# Reshaping an antibody against glycerol-3-phosphate dehydrogenase

Our starting design was an antibody Fv, modelled against a stretch of glycerol-3-phosphate dehydrogenase from Enterobacterales.

Target: MNQRNASMTVIGAGSYGTALAITLARNGHEVVLWGHDPEHIATLERDRCNAAFLPDVPFPDTLHLESDLATALAASRNILVVVPSHVFGECCARLNR

Starting design: VH: QVQLVQSGAEVKKPGSSVKVSCKASGYTFTTGTIHWVRQAPGQGLEWIGYIILSSGTTEYNQKFKDKATITADESTNTAYMELSSLRSEDTAVYYCARSWAPRQYWGQGTLVTVSS VL: DIQMTQSPSTLSASVGDRVTITCSASSSVNNVHWYQQKPGKAPKLLIYTTSTLQSGVPARFSGSGSGTEFTLTISSLQPDDFATYYCHQVLNLRWTFGQGTKVEVK

Here is the predicted structure of the unmutated complex.
Amino acid sequence: MNQRNASMTVIGAGSYGTALAITLARNGHEVVLWGHDPEHIATLERDRCNAAFLPDVPFPDTLHLESDLATALAASRNILVVVPSHVFGECCARLNR
Amino acid sequence: QVQLVQSGAEVKKPGSSVKVSCKASGYTFTTGTIHWVRQAPGQGLEWIGYIILSSGTTEYNQKFKDKATITADESTNTAYMELSSLRSEDTAVYYCARSWAPRQYWGQGTLVTVSS
Amino acid sequence: DIQMTQSPSTLSASVGDRVTITCSASSSVNNVHWYQQKPGKAPKLLIYTTSTLQSGVPARFSGSGSGTEFTLTISSLQPDDFATYYCHQVLNLRWTFGQGTKVEVK
């Protein structure tokens, strides 16, 4: 039986967010991983891995990198916020505005 | 696998309207956005506007705000753009494009010719 | 909206030349995409997210830049490369394109 998996947007391209996005993509989800630094995102897309944190783990083809927040939020209805705990409150306030 | 197939060429008289269709396949239709872009003969690309498919939210280039209306029909996986009060300078190829992230996928274009 | 200005507007070149096209944004953008277009055809994606080659695009194409200044380079121009090139930015889902650079035979 072919199972249709939901599209997912992961907010936060740190080591945990990257690992979560890879896991979701390997499980058959189309995943958009958003990070705030456009140059970092361009590097991740060119390398198709996070050499600094996860050098031996290539990105699945269903994992997509994005630096534009509006594009990432429009990509799917399922939004997962993955940020360090010390920025969690400020990040939530910006999303609610 | 993503495919956007647009309706065929149209010849219209000034003052009339046209509705161009963009049928999507190969992905979940309600993900991402559909943008419309035009290109007049010998000219560059002009962005018209978008629809966010999950919410129905639209935005327009100010130039086209009173010219174009963008809609979508989830039951047929089809986006539409209607152009009103056509003039000869509206003669162009009109493209739909899906933006999901980070790439865009383009339809084949629809020539709309406005002549007397 | 953010204006994208390409330079030059037209470029005459010979097979084998190194071709450089620049794109300047009126304010900072995240990344740009580059398209090739031939008459009667839809734009073809060459480079996305500033520097990543689209599958099937020859390695002679490259992109670089950040902020407000971006560059497309063709390291050794081939006959198939005579076309018009556009840069494209997508910030806040509001698209703008450069005016185009026509690369034509000298």

Numbering ran sequentially along each chain. Heavy-chain Trp100 lay across the target's strand residues Val32 and His64, while heavy-chain Gly32 formed backbone hydrogen bonds with the target's helical Ala74 and Ala75. The light chain covered the target helix bearing Pro38 and Arg46, and the loop at Ser67 and Asp68.

Every structure and outcome here was computed, and none was checked by experiment. Each candidate was built on the reference, the best design so far, and its swaps were kept only if it did better.

## 1. Heavy-chain S99G + W100V

The S99G + W100V form was predicted to grip the target far less tightly. These CDR-H3 swaps left no reliable placement. Ser99 had only grazed target Thr71, whereas Trp100 had covered target Glu30, Val32, His64 and Ala75. Valine probably could not span that surface, though glycine may also have loosened the loop.

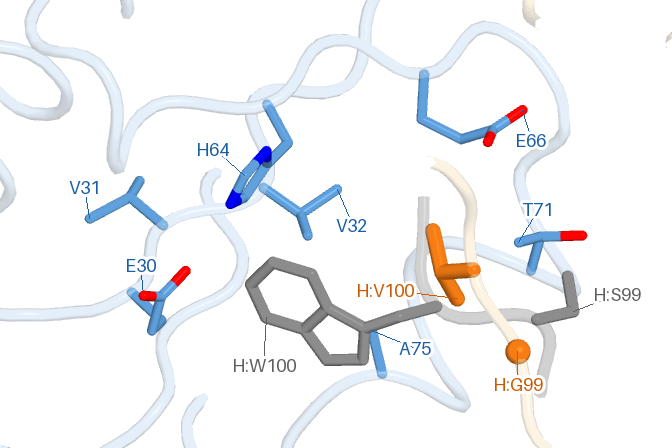
Heavy-chain S99G + W100V near target Val32, His64 and Thr71, with old side chains gray, new ones orange and target residues blue. Throughout, dashed lines are the polar contacts of just the one model drawn; the discussion ignores those that don't recur across predictions.

## 2. Heavy-chain G32F + light-chain N92K

For G32F + N92K, the computed verdict was a large loss. In CDR-H1, Phe32 reached target His64 but gave up glycine's backbone bonds to target Ala74 and Ala75. In CDR-L3, Lys92 kept the backbone bond to target Asp68. Crowding by the ring seemed the likelier cause.

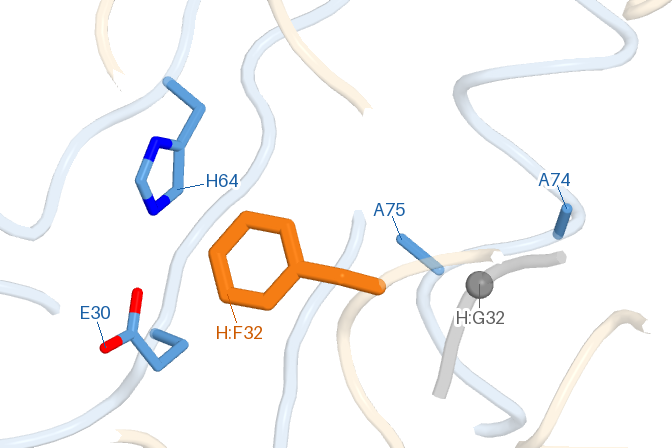
Heavy-chain G32F with target His64, Ala74 and Ala75.

## 3. Heavy-chain S54T

Introducing S54T left predicted binding about the same. This CDR-H2 position had rested against target Arg77; threonine added a backbone bond there and touched target Ser76, without evident benefit.

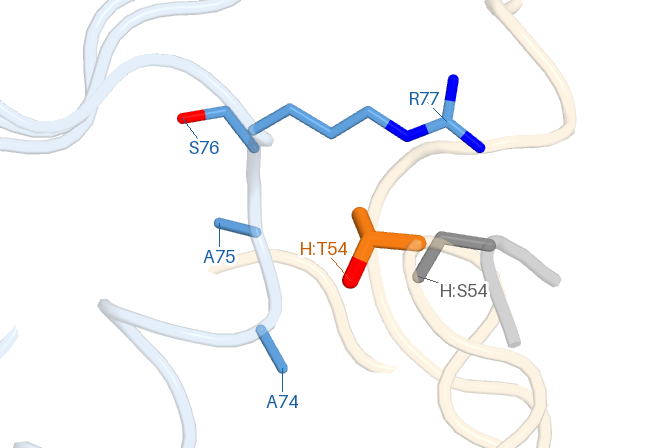
Heavy-chain S54T beside target Ser76 and Arg77.

## 4. Heavy-chain P102G + light-chain N30D

With P102G + N30D, modelled binding appeared unaffected. Glycine lost proline's glancing CDR-H3 contacts. In CDR-L1, Asp30 still touched target Pro38 and hydrogen-bonded to target Ser67, but lost the bond to Ser67's backbone and brought negative charge near target Glu66.

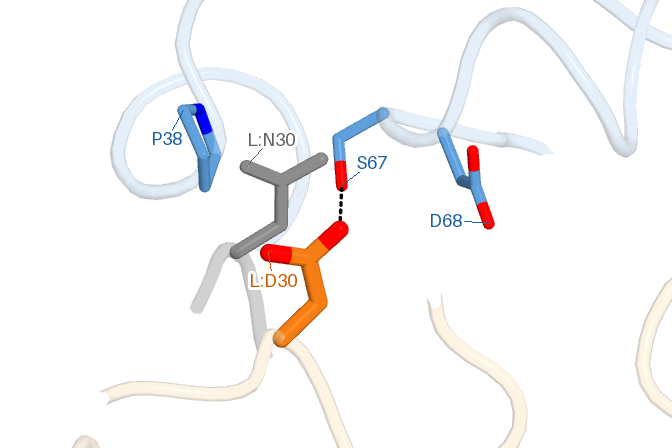
Light-chain N30D near target Pro38, Ser67 and Asp68.

## 5. Heavy-chain T33P + light-chain N92K

The T33P + N92K form was expected to hold less tightly. Pro33 pressed closer to target Ala74 than threonine had, and Lys92 again bonded to target Asp68. However, heavy-chain Gly32 lost its backbone bonds, perhaps because the neighbouring proline reshaped CDR-H1.

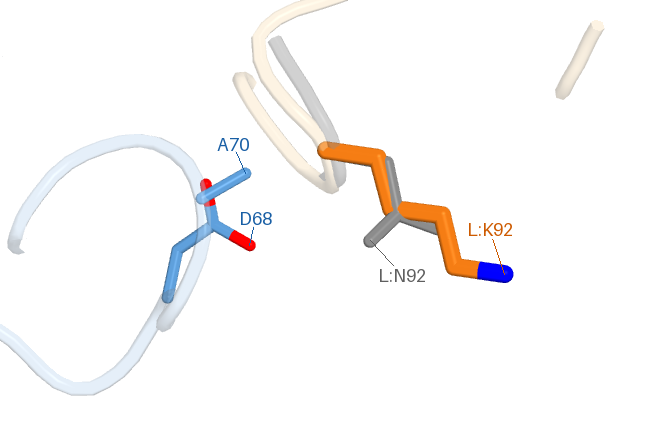
Light-chain N92K near target Asp68 and Ala70.

## 6. Heavy-chain T31G + light-chain L91E

The prediction for T31G + L91E was a large loss, with no dependable binding arrangement. Thr31 had merely brushed target Ser7, Ala74 and Ala75, and Leu91 target Asp68. Glutamate might have repelled that aspartate, or glycine slackened CDR-H1; the faint original contacts could not settle it.

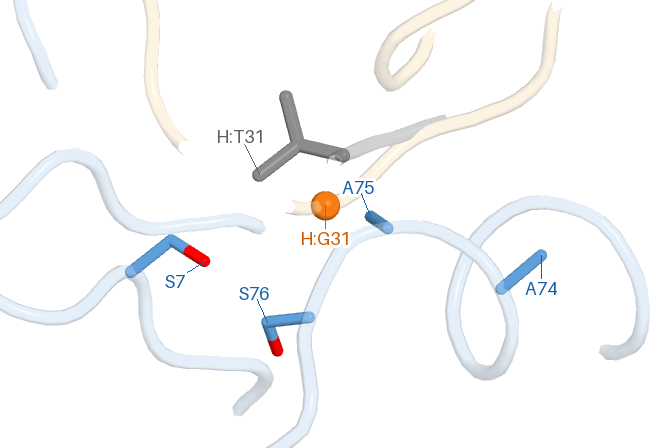
Heavy-chain T31G near target Ser7, Ala74 and Ala75.

## 7. Light-chain S51Y

Bringing in S51Y made no real difference to predicted binding. This CDR-L2 swap traded a hydrogen bond to target Arg46 for contact with target Ala42, apparently an even exchange.

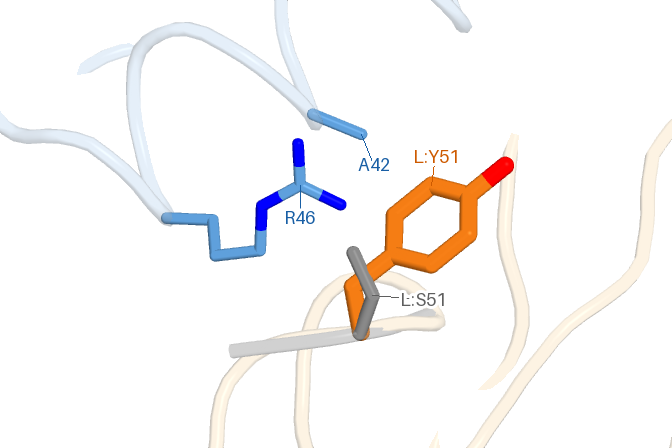
Light-chain S51Y beside target Ala42 and Arg46.

## 8. Heavy-chain S54F + W100Y

In the presence of S54F + W100Y, modelled binding appeared enhanced. Phe54 extended serine's contact with target Arg77 to Ala74 and Ser76, and added a backbone bond to Arg77. Tyr100 kept an aromatic ring over target Val32, His64 and Ala75. Either swap could have been responsible, and both entered the reference.

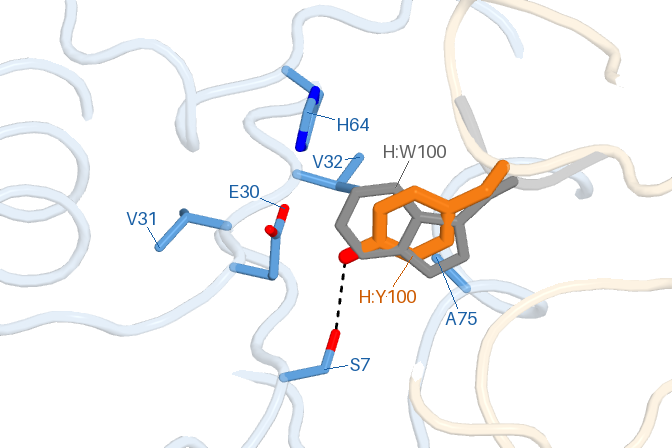
Heavy-chain W100Y among target Ser7, Glu30, Val32, His64 and Ala75.

## 9. Light-chain N30W

The N30W form was predicted to grip far more weakly, and could not be placed with confidence. Asn30 had nestled against target Pro38 and bonded to target Ser67. Since aspartate had been tolerated, this spot seemed to suit a small polar side chain.

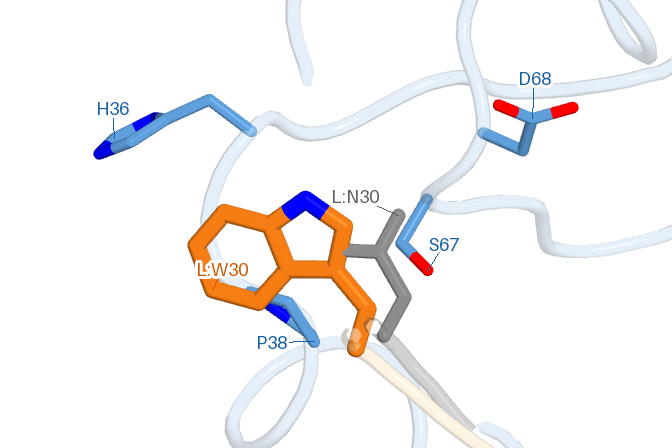
Light-chain N30W, laid onto the earlier design's pose, near target Pro38 and Ser67.

## 10. Light-chain T52Q

For T52Q, the computed verdict was neutral. Glutamine lay against target Glu45 just as threonine had, although light-chain Thr49 lost contact with target Ala42.

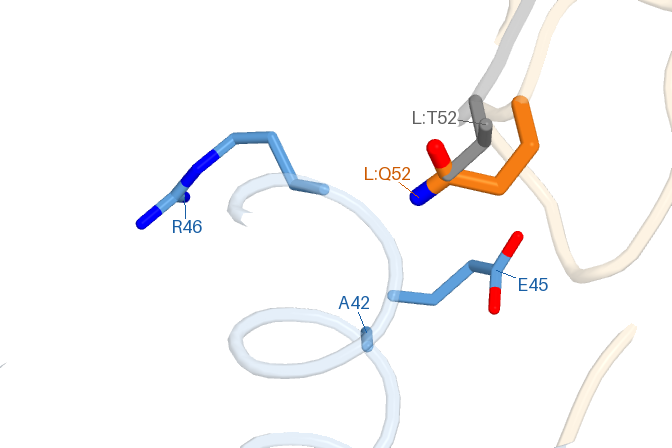
Light-chain T52Q near target Ala42, Glu45 and Arg46.

## 11. Heavy-chain S99Q

Introducing S99Q improved predicted binding. Where serine had scarcely reached target Thr71, the longer glutamine settled against it, plausibly filling a gap. Light-chain Leu93 also gained contact with target Ala74, while heavy-chain Ala101 lost target Glu66. This became the reference.

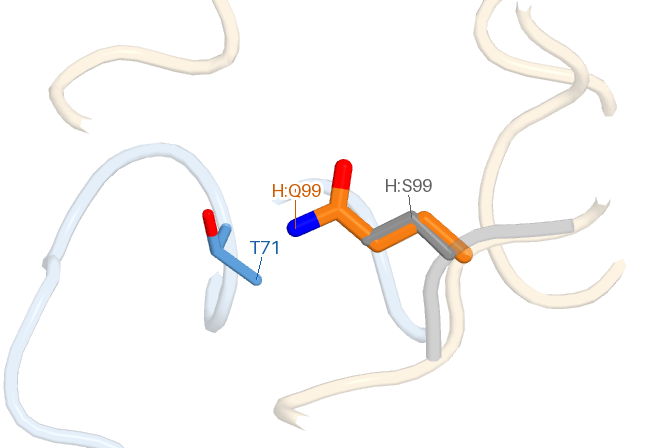
Heavy-chain S99Q beside target Thr71.

## 12. Heavy-chain A101L + light-chain V90Y

With A101L + V90Y, modelled binding appeared diminished. Leu101 exchanged alanine's contact with target Val32 for a backbone bond to target His64. In CDR-L3, Val90 had skimmed target Asp68 and Thr71; tyrosine met Asp68 and hydrogen-bonded to target Glu66. These added contacts did not explain the loss.

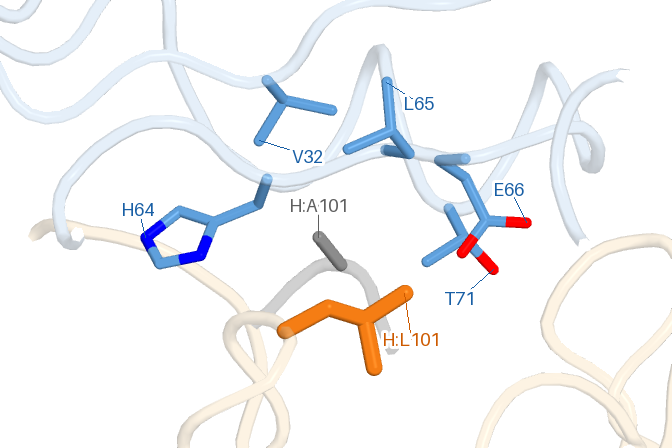
Heavy-chain A101L near target Val32, His64 and Glu66.

## 13. Heavy-chain G32E

The G32E form was expected to bind much less tightly. Glutamate lost glycine's backbone bonds to target Ala74 and Ala75 and found no lasting partner. A new salt bridge between heavy-chain Glu74 and target Arg77 did not compensate. That close approach to the helix apparently left little room for a side chain.

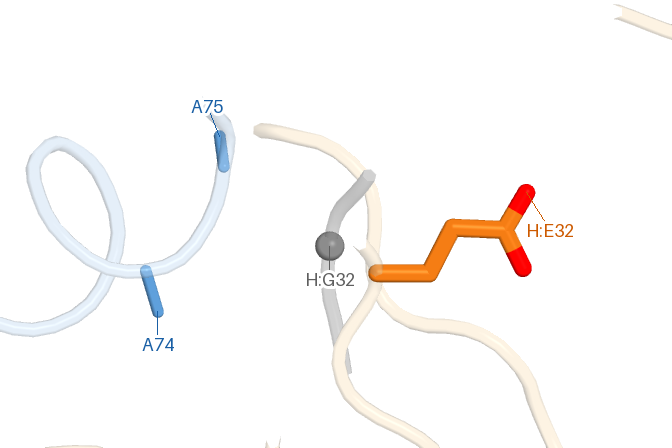
Heavy-chain G32E with target Ala74 and Ala75.

## 14. Heavy-chain Q104R + light-chain V90H

The computed verdict on Q104R + V90H was a gain. Neither glutamine nor arginine at this CDR-H3 position held contact with the target, whereas His90 reached beyond valine to hydrogen-bond with target Glu66. That made histidine the likelier contributor, although Tyr90 had formed such a bond in a losing candidate. Both swaps joined the reference.

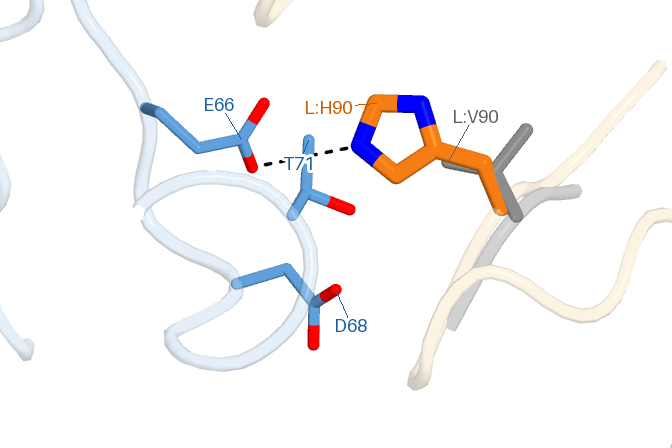
Light-chain V90H near target Glu66, Asp68 and Thr71.

## 15. Heavy-chain Y100G + light-chain L93F

Introducing Y100G + L93F severely impaired predicted binding, leaving no trustworthy pose. By now Tyr100 had been hydrogen-bonding to target Ser7 and the backbone of Glu30, besides covering the strands. Glycine could do none of that with a side chain, and phenylalanine may have crowded Leu93's seat on target Ala70, Thr71 and Ala74.

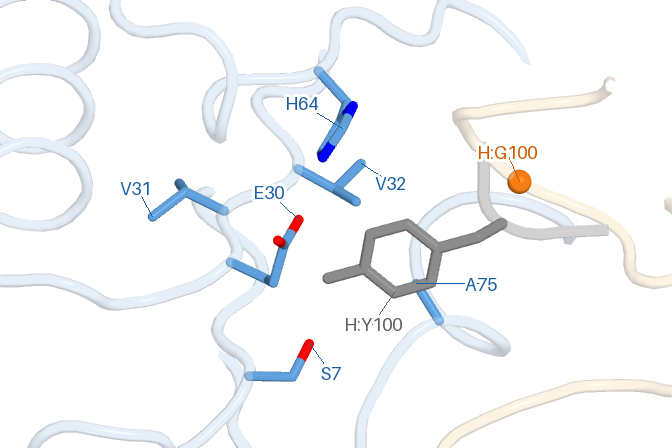
Heavy-chain Y100G, laid onto the earlier design's pose, near target Ser7, Glu30, Val32 and His64.

## 16. Heavy-chain F54N + light-chain H90L

In the presence of F54N + H90L, modelled binding appeared weaker. Asn54 replaced the ring's contacts at target Ala74 and Ser76 with hydrogen bonds to their backbone, while Leu90 lost the bond to target Glu66. Either the missing ring or that missing bond could have mattered.

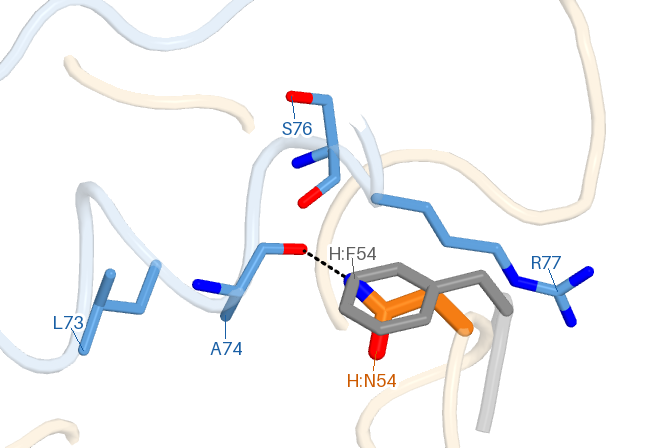
Heavy-chain F54N near target Ala74, Ser76 and Arg77.

## 17. Heavy-chain G32E + light-chain L91Y

The G32E + L91Y form was predicted to hold far less tightly. Tyr91 met target Asp68 more fully than leucine had, but Glu32 lost the backbone bond to target Ala75, and light-chain His90 let go of target Glu66. G32E had been similarly costly alone, so it probably dominated.

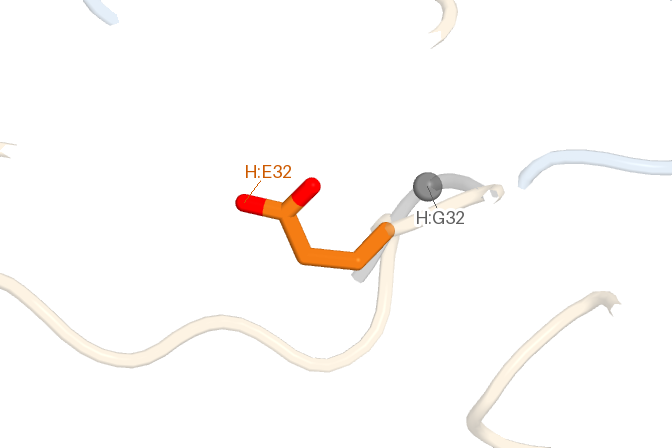
Heavy-chain G32E, with the old binder laid onto the new pose and no target residue close enough to draw.

## 18. Heavy-chain T31D + light-chain T52V

For T31D + T52V, the prediction was neutral. Asp31 turned threonine's contact with target Ser7 into a hydrogen bond, while heavy-chain Tyr100 lost its own bond there. Val52 lay against target Glu45 and Arg46 without threonine's bond to the Arg46 backbone. These trades may have cancelled.

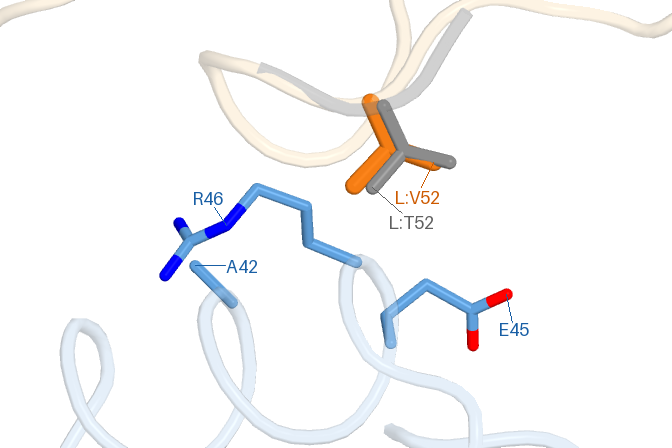
Light-chain T52V near target Glu45 and Arg46.

## What this target wanted

Candidate 14 was the best overall, carrying heavy-chain S54F + S99Q + W100Y + Q104R and light-chain V90H. It was predicted to bind far better than the start, with a confidently modelled interface.

Final design: VH: QVQLVQSGAEVKKPGSSVKVSCKASGYTFTTGTIHWVRQAPGQGLEWIGYIILFSGTTEYNQKFKDKATITADESTNTAYMELSSLRSEDTAVYYCARQYAPRRYWGQGTLVTVSS VL: DIQMTQSPSTLSASVGDRVTITCSASSSVNNVHWYQQKPGKAPKLLIYTTSTLQSGVPARFSGSGSGTEFTLTISSLQPDDFATYYCHQHLNLRWTFGQGTKVEVK

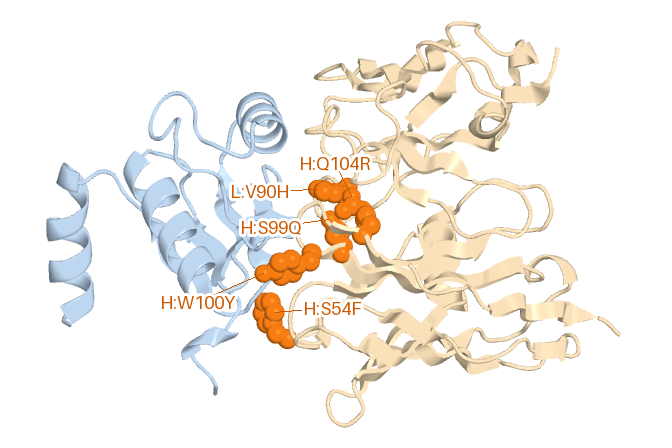
The final complex, with the target pale blue, the binder pale orange and side chains differing from the start as orange spheres.

On the heavy chain, the predictions favored glycine at 32 against the target's Ala75 backbone, an aromatic at 100 over target Val32 and His64, and glutamine at 99 reaching toward target Thr71. Phenylalanine at 54, beside target Ala74 and Arg77, belonged to a winning pair.

On the light chain, they favored a small polar residue at 30 for target Ser67 and, less certainly, histidine at 90 for target Glu66. Leu93 lay on the target's Ala70 helix, while positions 51 and 52 tolerated variety.

The predictions argued against bulk or charge at heavy-chain 32 and a large ring at light-chain 30. From paired swaps, they also warned against shrinking heavy-chain 100, proline at heavy-chain 33, and perhaps acid facing target Asp68.